# Editing a minibinder against a 5'-deoxynucleotidase

The target is a 5'-deoxynucleotidase from Thermoprotei.

Target sequence: MVTLLGKTLSEVLGALKNIPRTGWVQRGIPPAIAETVASHVYEASVLCLEVGSELVYTGIVSEEEVSRAVMITLVHDIGEGIVGDLNRFVSEEIGELKEKIEEKAIAKIGSRAILPLYREYRERSSIPSMLAHICDKLSTYLQAERYSSLGFDVREIAETSLKEIRILARELCRGSDKCIEIIEKHMHRRS

Starting binder: SERERRLKLYRNALQYLQGALAHIIYFFVDGPDSDADDPEDQDIIAQLKQAINKFKLLIAIEEAQ

Predicted structure:
Amino acid sequence: MVTLLGKTLSEVLGALKNIPRTGWVQRGIPPAIAETVASHVYEASVLCLEVGSELVYTGIVSEEEVSRAVMITLVHDIGEGIVGDLNRFVSEEIGELKEKIEEKAIAKIGSRAILPLYREYRERSSIPSMLAHICDKLSTYLQAERYSSLGFDVREIAETSLKEIRILARELCRGSDKCIEIIEKHMHRRS
Amino acid sequence: SERERRLKLYRNALQYLQGALAHIIYFFVDGPDSDADDPEDQDIIAQLKQAINKFKLLIAIEEAQ
């Protein structure tokens, strides 16, 4: 019997399609044009496929690792459909409790496929998870550039995303200048 | 003002946490597939209530000034 009020996977996915990303709204982006969590995840996943494919030729990642990174990216924000898109201040105040809540809720939904991917993303130590985190930040950076071109003041978000991408890229690339160049190519590097 | 910025931040945090608490109580305690006696779930709820109470206190302090 399907429960009447439970958070099913379908209901969580529906919420993600309608939740505007908090960071844009807090910077004055009207909710009507604020990117939803689901649209961000779609872009991040496609970027993960594209960037990961280019990185295969450097030897830094394998094709199987790219595929896993795309799957991780696809599900990395699913917890926001359960707890909402908490802003950074709240997330920092509750620390690991946020992740504990999300993990338990995903487990209670009963998705065997999603939980291991979610855990790998949060551990942040595997090649696929590092690539997923880079592409998450890259999607945010590119959206900040789009909002900036419309006249919105989102420079802090763009700058933070760039800084985080560069830190993660150094870790992923392990000294490969070509790997760094590929990742940097996807950013608007003219300052 | 800085006070007004802190109040807005705290009130937003409280609103998000209260919504999350309602969903988590349903998933963990009151819903049709829940186990109301799971001590790990009760600990999660208690910690979330503590966070909510912290922001309520922070708001009360700012409003008293």
């Amino acid at each position: 019997m399907v429960t009447l009020l439970g958070k099913t996977l379908s209901e969580v996915l529906g919420a993600l399609k309608n939740i505007p990303r908090t960071g844009w709204v807090q910077r004055g982006i009207p909710p009507a044009i604020a990117e939803t969590v689901a649209s961000h995840v779609y872009e991040a996943s496609v970027l993960c496929l594209e960037v990961g494919s280019e990185l295969v030729y450097t030897g830094i990642v394998s094709e199987e690792e790219v595929s896993r990174a795309v799957m991780i990216t696809l599900v990395h924000d699913i917890g926001e459909g359960i707890v909402g898109d908490l802003n950074r201040f709240v997330s920092e105040e509750i620390g690991e409790l946020k992740e504990k809540i999300e993990e338990k809720a995903i487990a209670k939904i009963g998705s065997r496929a999603i939980l291991p991917l979610y855990r790998e993303y949060r551990e942040r130590s595997s090649i696929p998870s590092m690539l997923a985190h880079i592409c998450d930040k890259l999607s945010t950076y590119l959206q900040a550039e789009r909002y900036s071109s419309l006249g919105f003041d989102v420079r802090e978000i763009a700058e933070t995303s760039l800084k985080e991408i560069r830190i993660l890229a150094r870790e992923l690339c392990r000294g490969s200048d070509k790997c760094i160049e590929i990742i940097e190519k996807h950013m608007h590097r003219r300052s | 003002s800085e006070r007004e910025r802190r109040l807005k931040l705290y009130r937003n945090a409280l609103q998000y946490l209260q919504g999350a608490l309602a969903h988590i109580i349903y998933f963990f305690v009151d819903g049709p597939d829940s186990d109301a006696d799971d001590p790990e779930d009760q600990d999660i709820i208690a910690q979330l209530k503590q966070a909510i109470n912290k922001f309520k206190l922070l708001i009360a302090i700012e409003e008293a000034q």

All structures and effects on binding here are computational predictions, not measurements.

## 1. Y16Q

Would the Y16Q variant be a stronger or a weaker candidate for binding? Stronger, the prediction says. On the binder's first helix, Y16 rests against the target's T22 and L86. Glutamine keeps L86 and adds hydrogen bonds to N87 and to the backbone of D85 and N87. Its amide probably suits this loop's exposed polar groups better than a ring does. The edit carries forward.

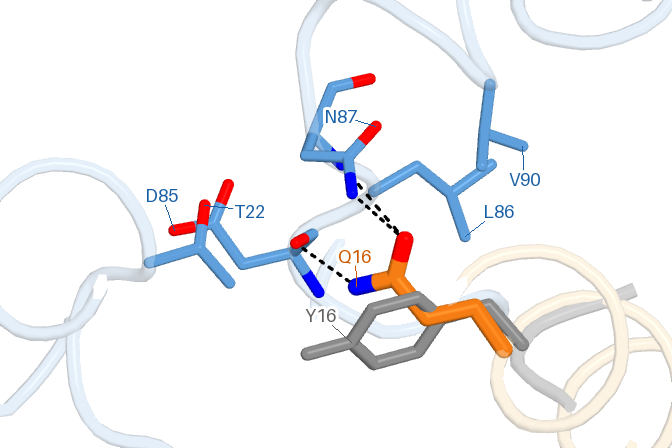
Y16Q, with the old side chain gray, the new one orange, and target residues T22, D85, L86, N87 and V90 blue. In every panel, a dashed line is a polar contact in that particular model; the description keeps to bonds found in a majority of the models.

## 2. I44E

Would I44E be a gain or a loss for binding? A predicted loss. I44, on the second helix, lies among the target's L97, K100, I101 and K104. The glutamate variant cannot be placed reliably, perhaps because burying a charge costs more than the nearby lysines repay. Isoleucine stays.

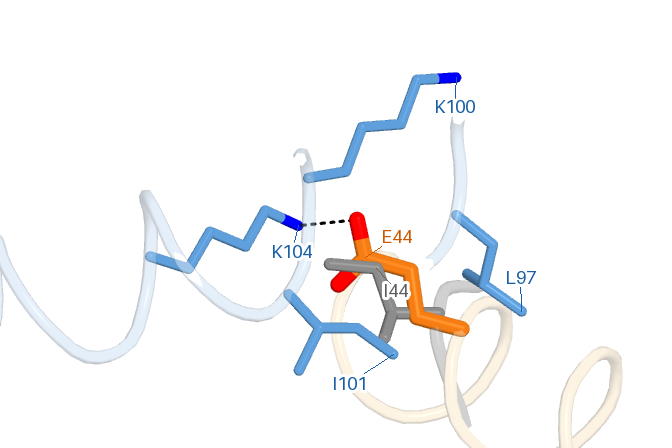
I44E beside target residues L97, K100, I101 and K104.

## 3. A51Y

Would swapping the best design so far for the A51Y variant improve it? Yes, a predicted improvement. A51, on the second helix, only grazes the target's I94. Tyrosine reaches E93, I94 and L97, apparently filling space that alanine leaves empty. The binder's F27 also gains contact with target A105. This edit is kept.

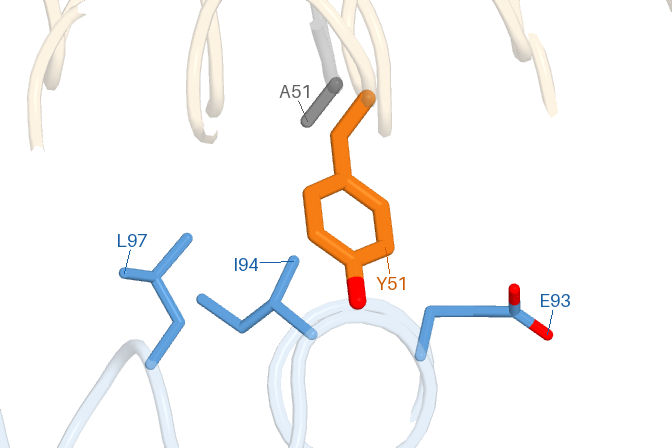
A51Y beside target residues E93, I94 and L97.

## 4. F27M

Does F27M weaken or strengthen binding? Neither; the prediction holds steady. F27, on the first helix, meets the target's K7, I82, A105 and I109. Methionine retains I82 and A105, which may be enough hydrophobic contact. Phenylalanine stays, since ties leave the best design so far unchanged.

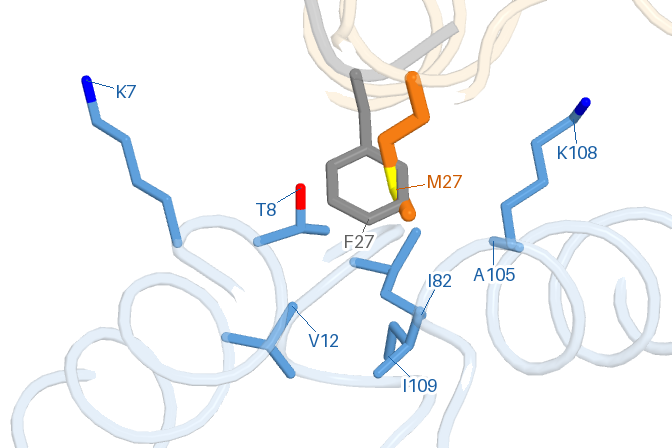
F27M with target residues including K7, I82, A105 and I109.

## 5. F27Q

Would F27Q make a stronger or a weaker candidate? Weaker, by the prediction. Glutamine only brushes the target's I82, A105 and K108, and a new contact between binder Q16 and target V90 does not compensate. Since similarly sized methionine is tolerated, polarity is the likely problem. F27 remains.

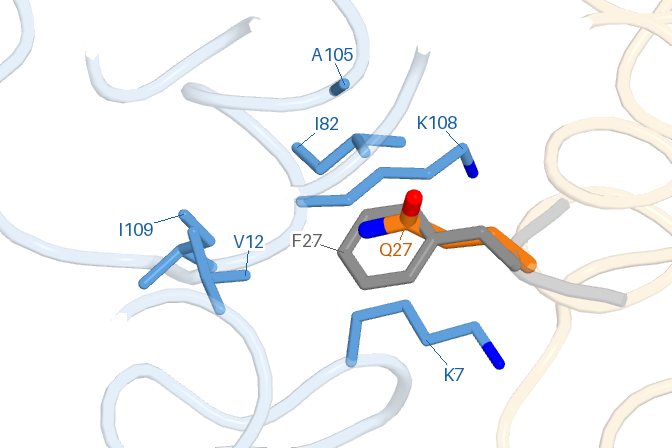
F27Q with target residues including I82, A105 and K108.

## 6. L17F

Is L17F a gain or a loss for predicted binding? Neither one. Leucine on the first helix touches the target's V90, and phenylalanine adds I94. Other contacts come and go: binder Q16 gains target V90, for example, while binder Y10 loses target F89. These shifts may cancel, and L17 stays.

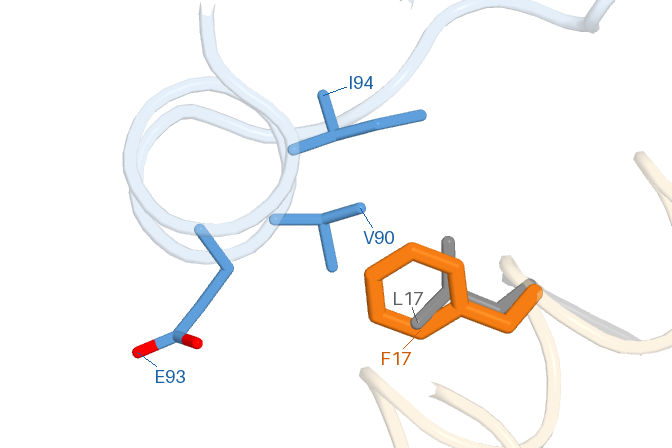
L17F beside target residues V90, E93 and I94.

## 7. F28H

Would switching to the F28H variant improve the design? No, it is a large predicted setback. F28, on the first helix, lies against the target's K104, A105 and K108. Histidine keeps the lysines but loses A105, while binder F27 and I44 lose target A105 and K104, respectively. The smaller, more polar ring probably loosens the whole patch. F28 is retained.

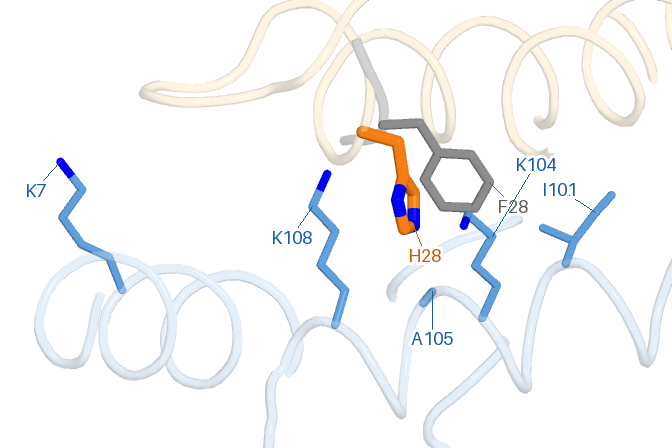
F28H with target residues including K104, A105 and K108.

## 8. D38E

Does D38E weaken or strengthen binding? Neither, as modelled. Both acids form a salt bridge from the binder's loop to the target's K104, so the extra length seems to matter little. D38 stays.

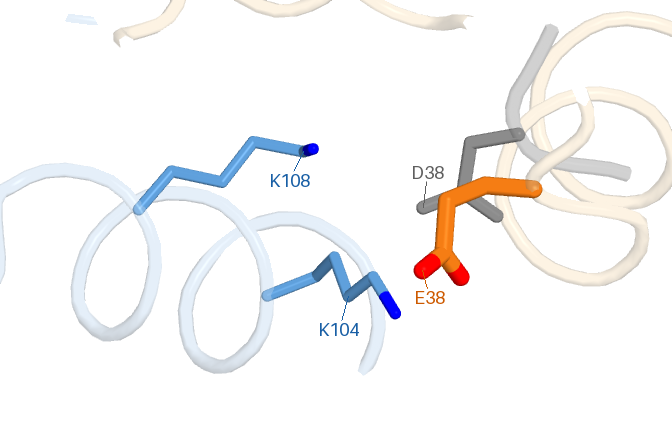
D38E beside target residues K104 and K108.

## 9. Y26H

Would the Y26H variant be a stronger or a weaker candidate? It is predicted to be equivalent. Y26, on the first helix, skims the target's K7, and histidine makes no consistent contact. There seems to be little to lose here, and tyrosine stays.

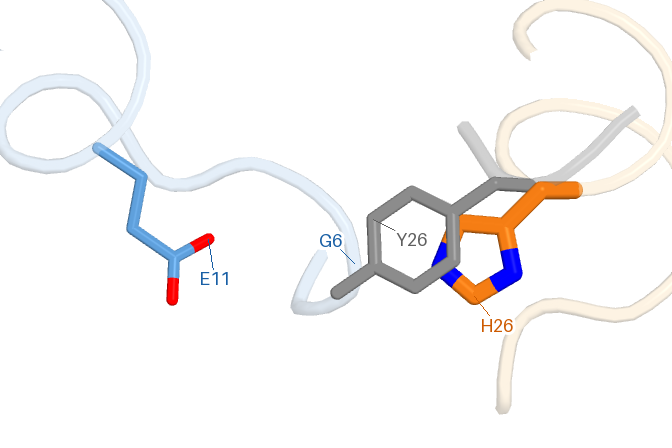
Y26H with target residues G6 and E11.

## 10. F27Y

Would F27Y be a gain or a loss? Neither, in the prediction. Tyrosine keeps the target's I82 but trades K7, A105 and I109 for T8 and V12. As with methionine, a largely hydrophobic side chain against I82 appears sufficient. The edit is not kept.

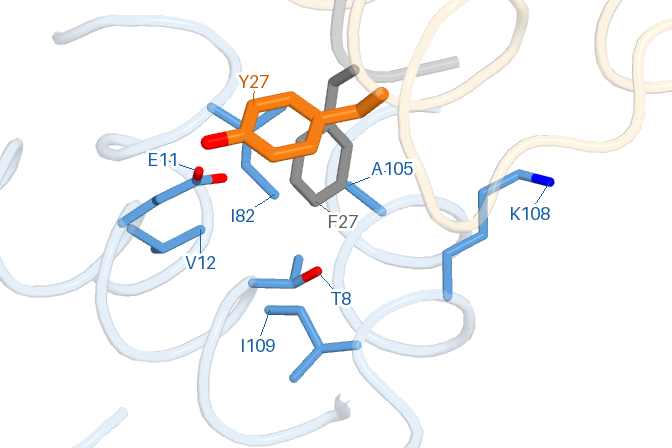
F27Y with target residues including T8, V12, I82 and A105.

## 11. L9I

Would L9I improve on the best design so far? No, it is a predicted sideways move. At this first-helix position, leucine and isoleucine both lean on the target's F89, presumably offering similar hydrophobic surface. L9 remains.

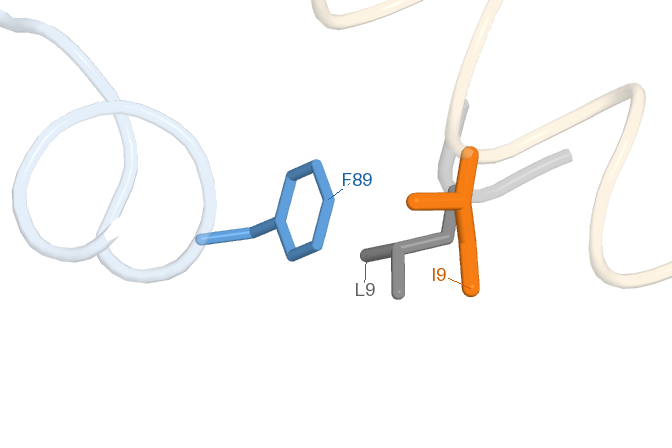
L9I beside target residue F89.

## 12. A13E

Does A13E weaken or strengthen binding? It sharply weakens predicted binding. A13, on the first helix, sits against the target's F89, and the glutamate variant has no dependable bound arrangement. Added bulk, a charge against the ring, or both could be responsible. Alanine stays.

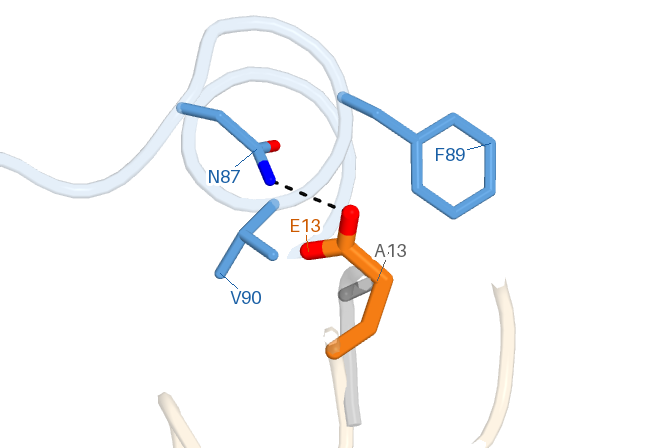
A13E beside target residues N87, F89 and V90.

## 13. F55L

Would F55L make a stronger or a weaker candidate? Weaker, as computed. F55, on the second helix, contacts the target's F89 and E93, whereas leucine hardly reaches F89. Hydrophobicity alone seems insufficient without the ring's reach and flat face. F55 is retained.

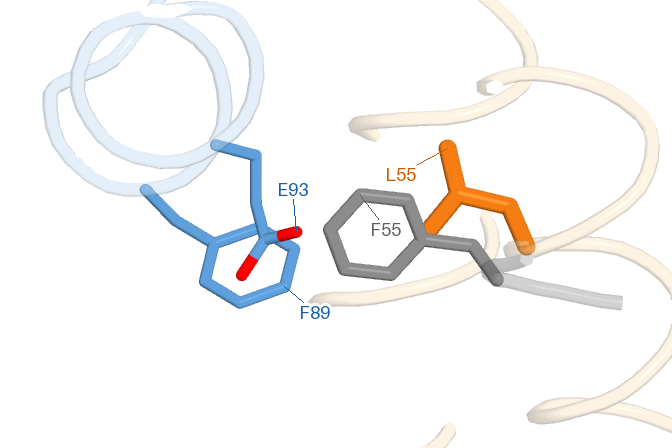
F55L beside target residues F89 and E93.

## 14. D41N

Is D41N a gain or a loss for binding? Neither is predicted. D41, early in the second helix, forms salt bridges with the target's K104 and K108. Asparagine gives up both and only brushes K104, suggesting that these bridges bring little net benefit. The edit is set aside.

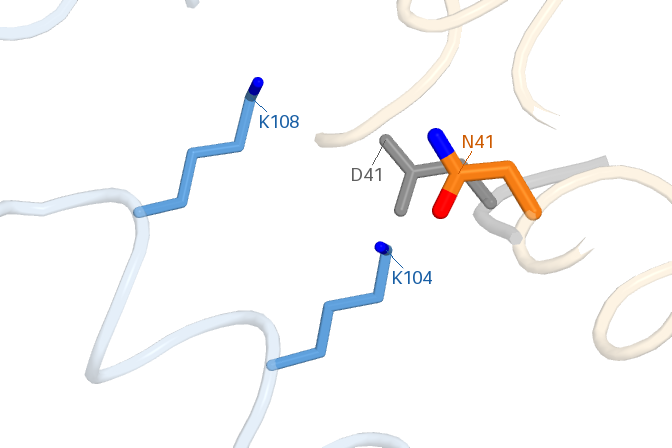
D41N beside target residues K104 and K108.

## 15. D41V

Would moving to the D41V variant improve the design? Yes, according to the prediction. Valine also loses both salt bridges and scarcely meets the target's K104, so its own contacts do not explain the gain. Elsewhere, binder D33 gains a backbone hydrogen bond with target K108, and binder Y26 and E40 settle against target K7 and K104, respectively. Since asparagine also removes the charge without helping, valine may act by repositioning the neighbouring loop. The edit carries forward.

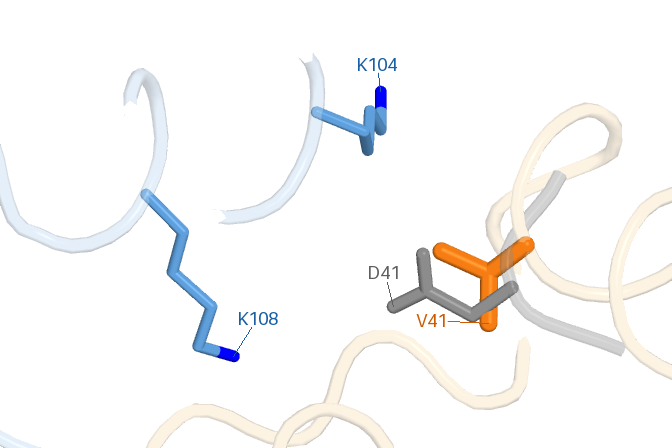
D41V beside target residues K104 and K108.

## 16. D43E

Does D43E weaken or strengthen binding? Neither; predicted binding is steady. D43, on the second helix, forms a salt bridge with the target's K100, while glutamate makes only glancing contact. This bridge also looks dispensable, though D43 stays.

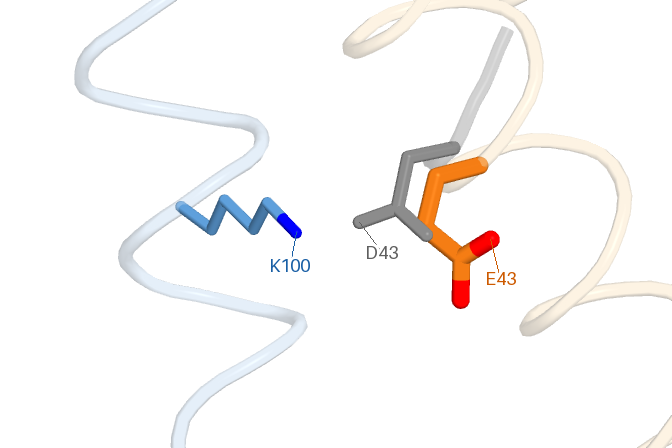
D43E beside target residue K100.

## 17. L9W

Would the L9W variant be a stronger or a weaker candidate? About the same, as modelled. Like leucine and isoleucine, tryptophan rests on the target's F89, and its larger surface finds no additional partner. Leucine is kept.

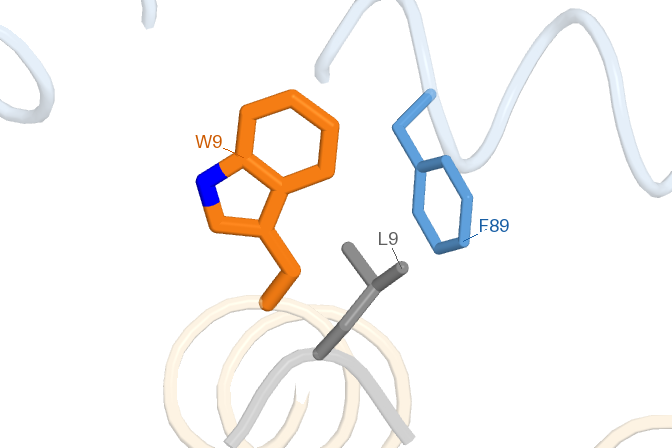
L9W beside target residue F89.

## 18. Y26R

Would Y26R be a gain or a loss for predicted binding? Neither one. Y26 now lies against the target's K7 and shares a backbone hydrogen bond with it. Arginine keeps only the hydrogen bond, again suggesting that the ring adds little. Y26 stays.

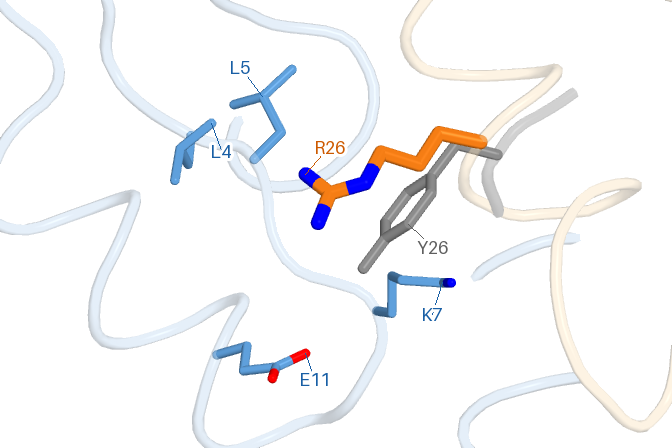
Y26R with target residues L4, L5, K7 and E11.

## What this target wants from a binder

The best design overall carries Y16Q, A51Y and D41V. It ranks far above the start, and its interface is predicted with confidence.

Final binder: SERERRLKLYRNALQQLQGALAHIIYFFVDGPDSDADDPEVQDIIAQLKQYINKFKLLIAIEEAQ

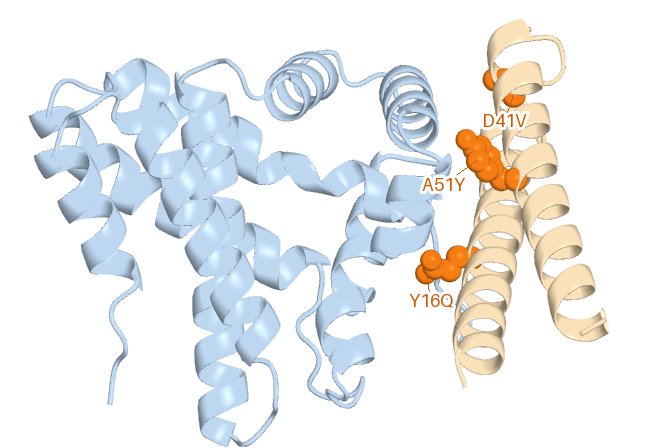
The final complex, with the target pale blue, the binder pale orange and side chains that differ from the start as orange spheres.

The predictions favor hydrophobic contact along the target's surface from F89 to I109. On the binder, that means isoleucine at 44 against target L97 and I101, tyrosine at 51 against E93, I94 and L97, and phenylalanines at 28 and 55, against A105 and F89 respectively. Binder position 27 accepts phenylalanine, methionine or tyrosine against target I82.

At the target's D85–N87 loop, they favor hydrogen bonds from a glutamine at binder position 16. At 41, valine does better than a salt-bridging aspartate. Binder positions 9, 17, 26, 38 and 43 tolerate the substitutions tried.

The edits to avoid, on these predictions, are glutamate at 13 and histidine at 28 above all, followed by glutamate at 44, glutamine at 27 and leucine at 55.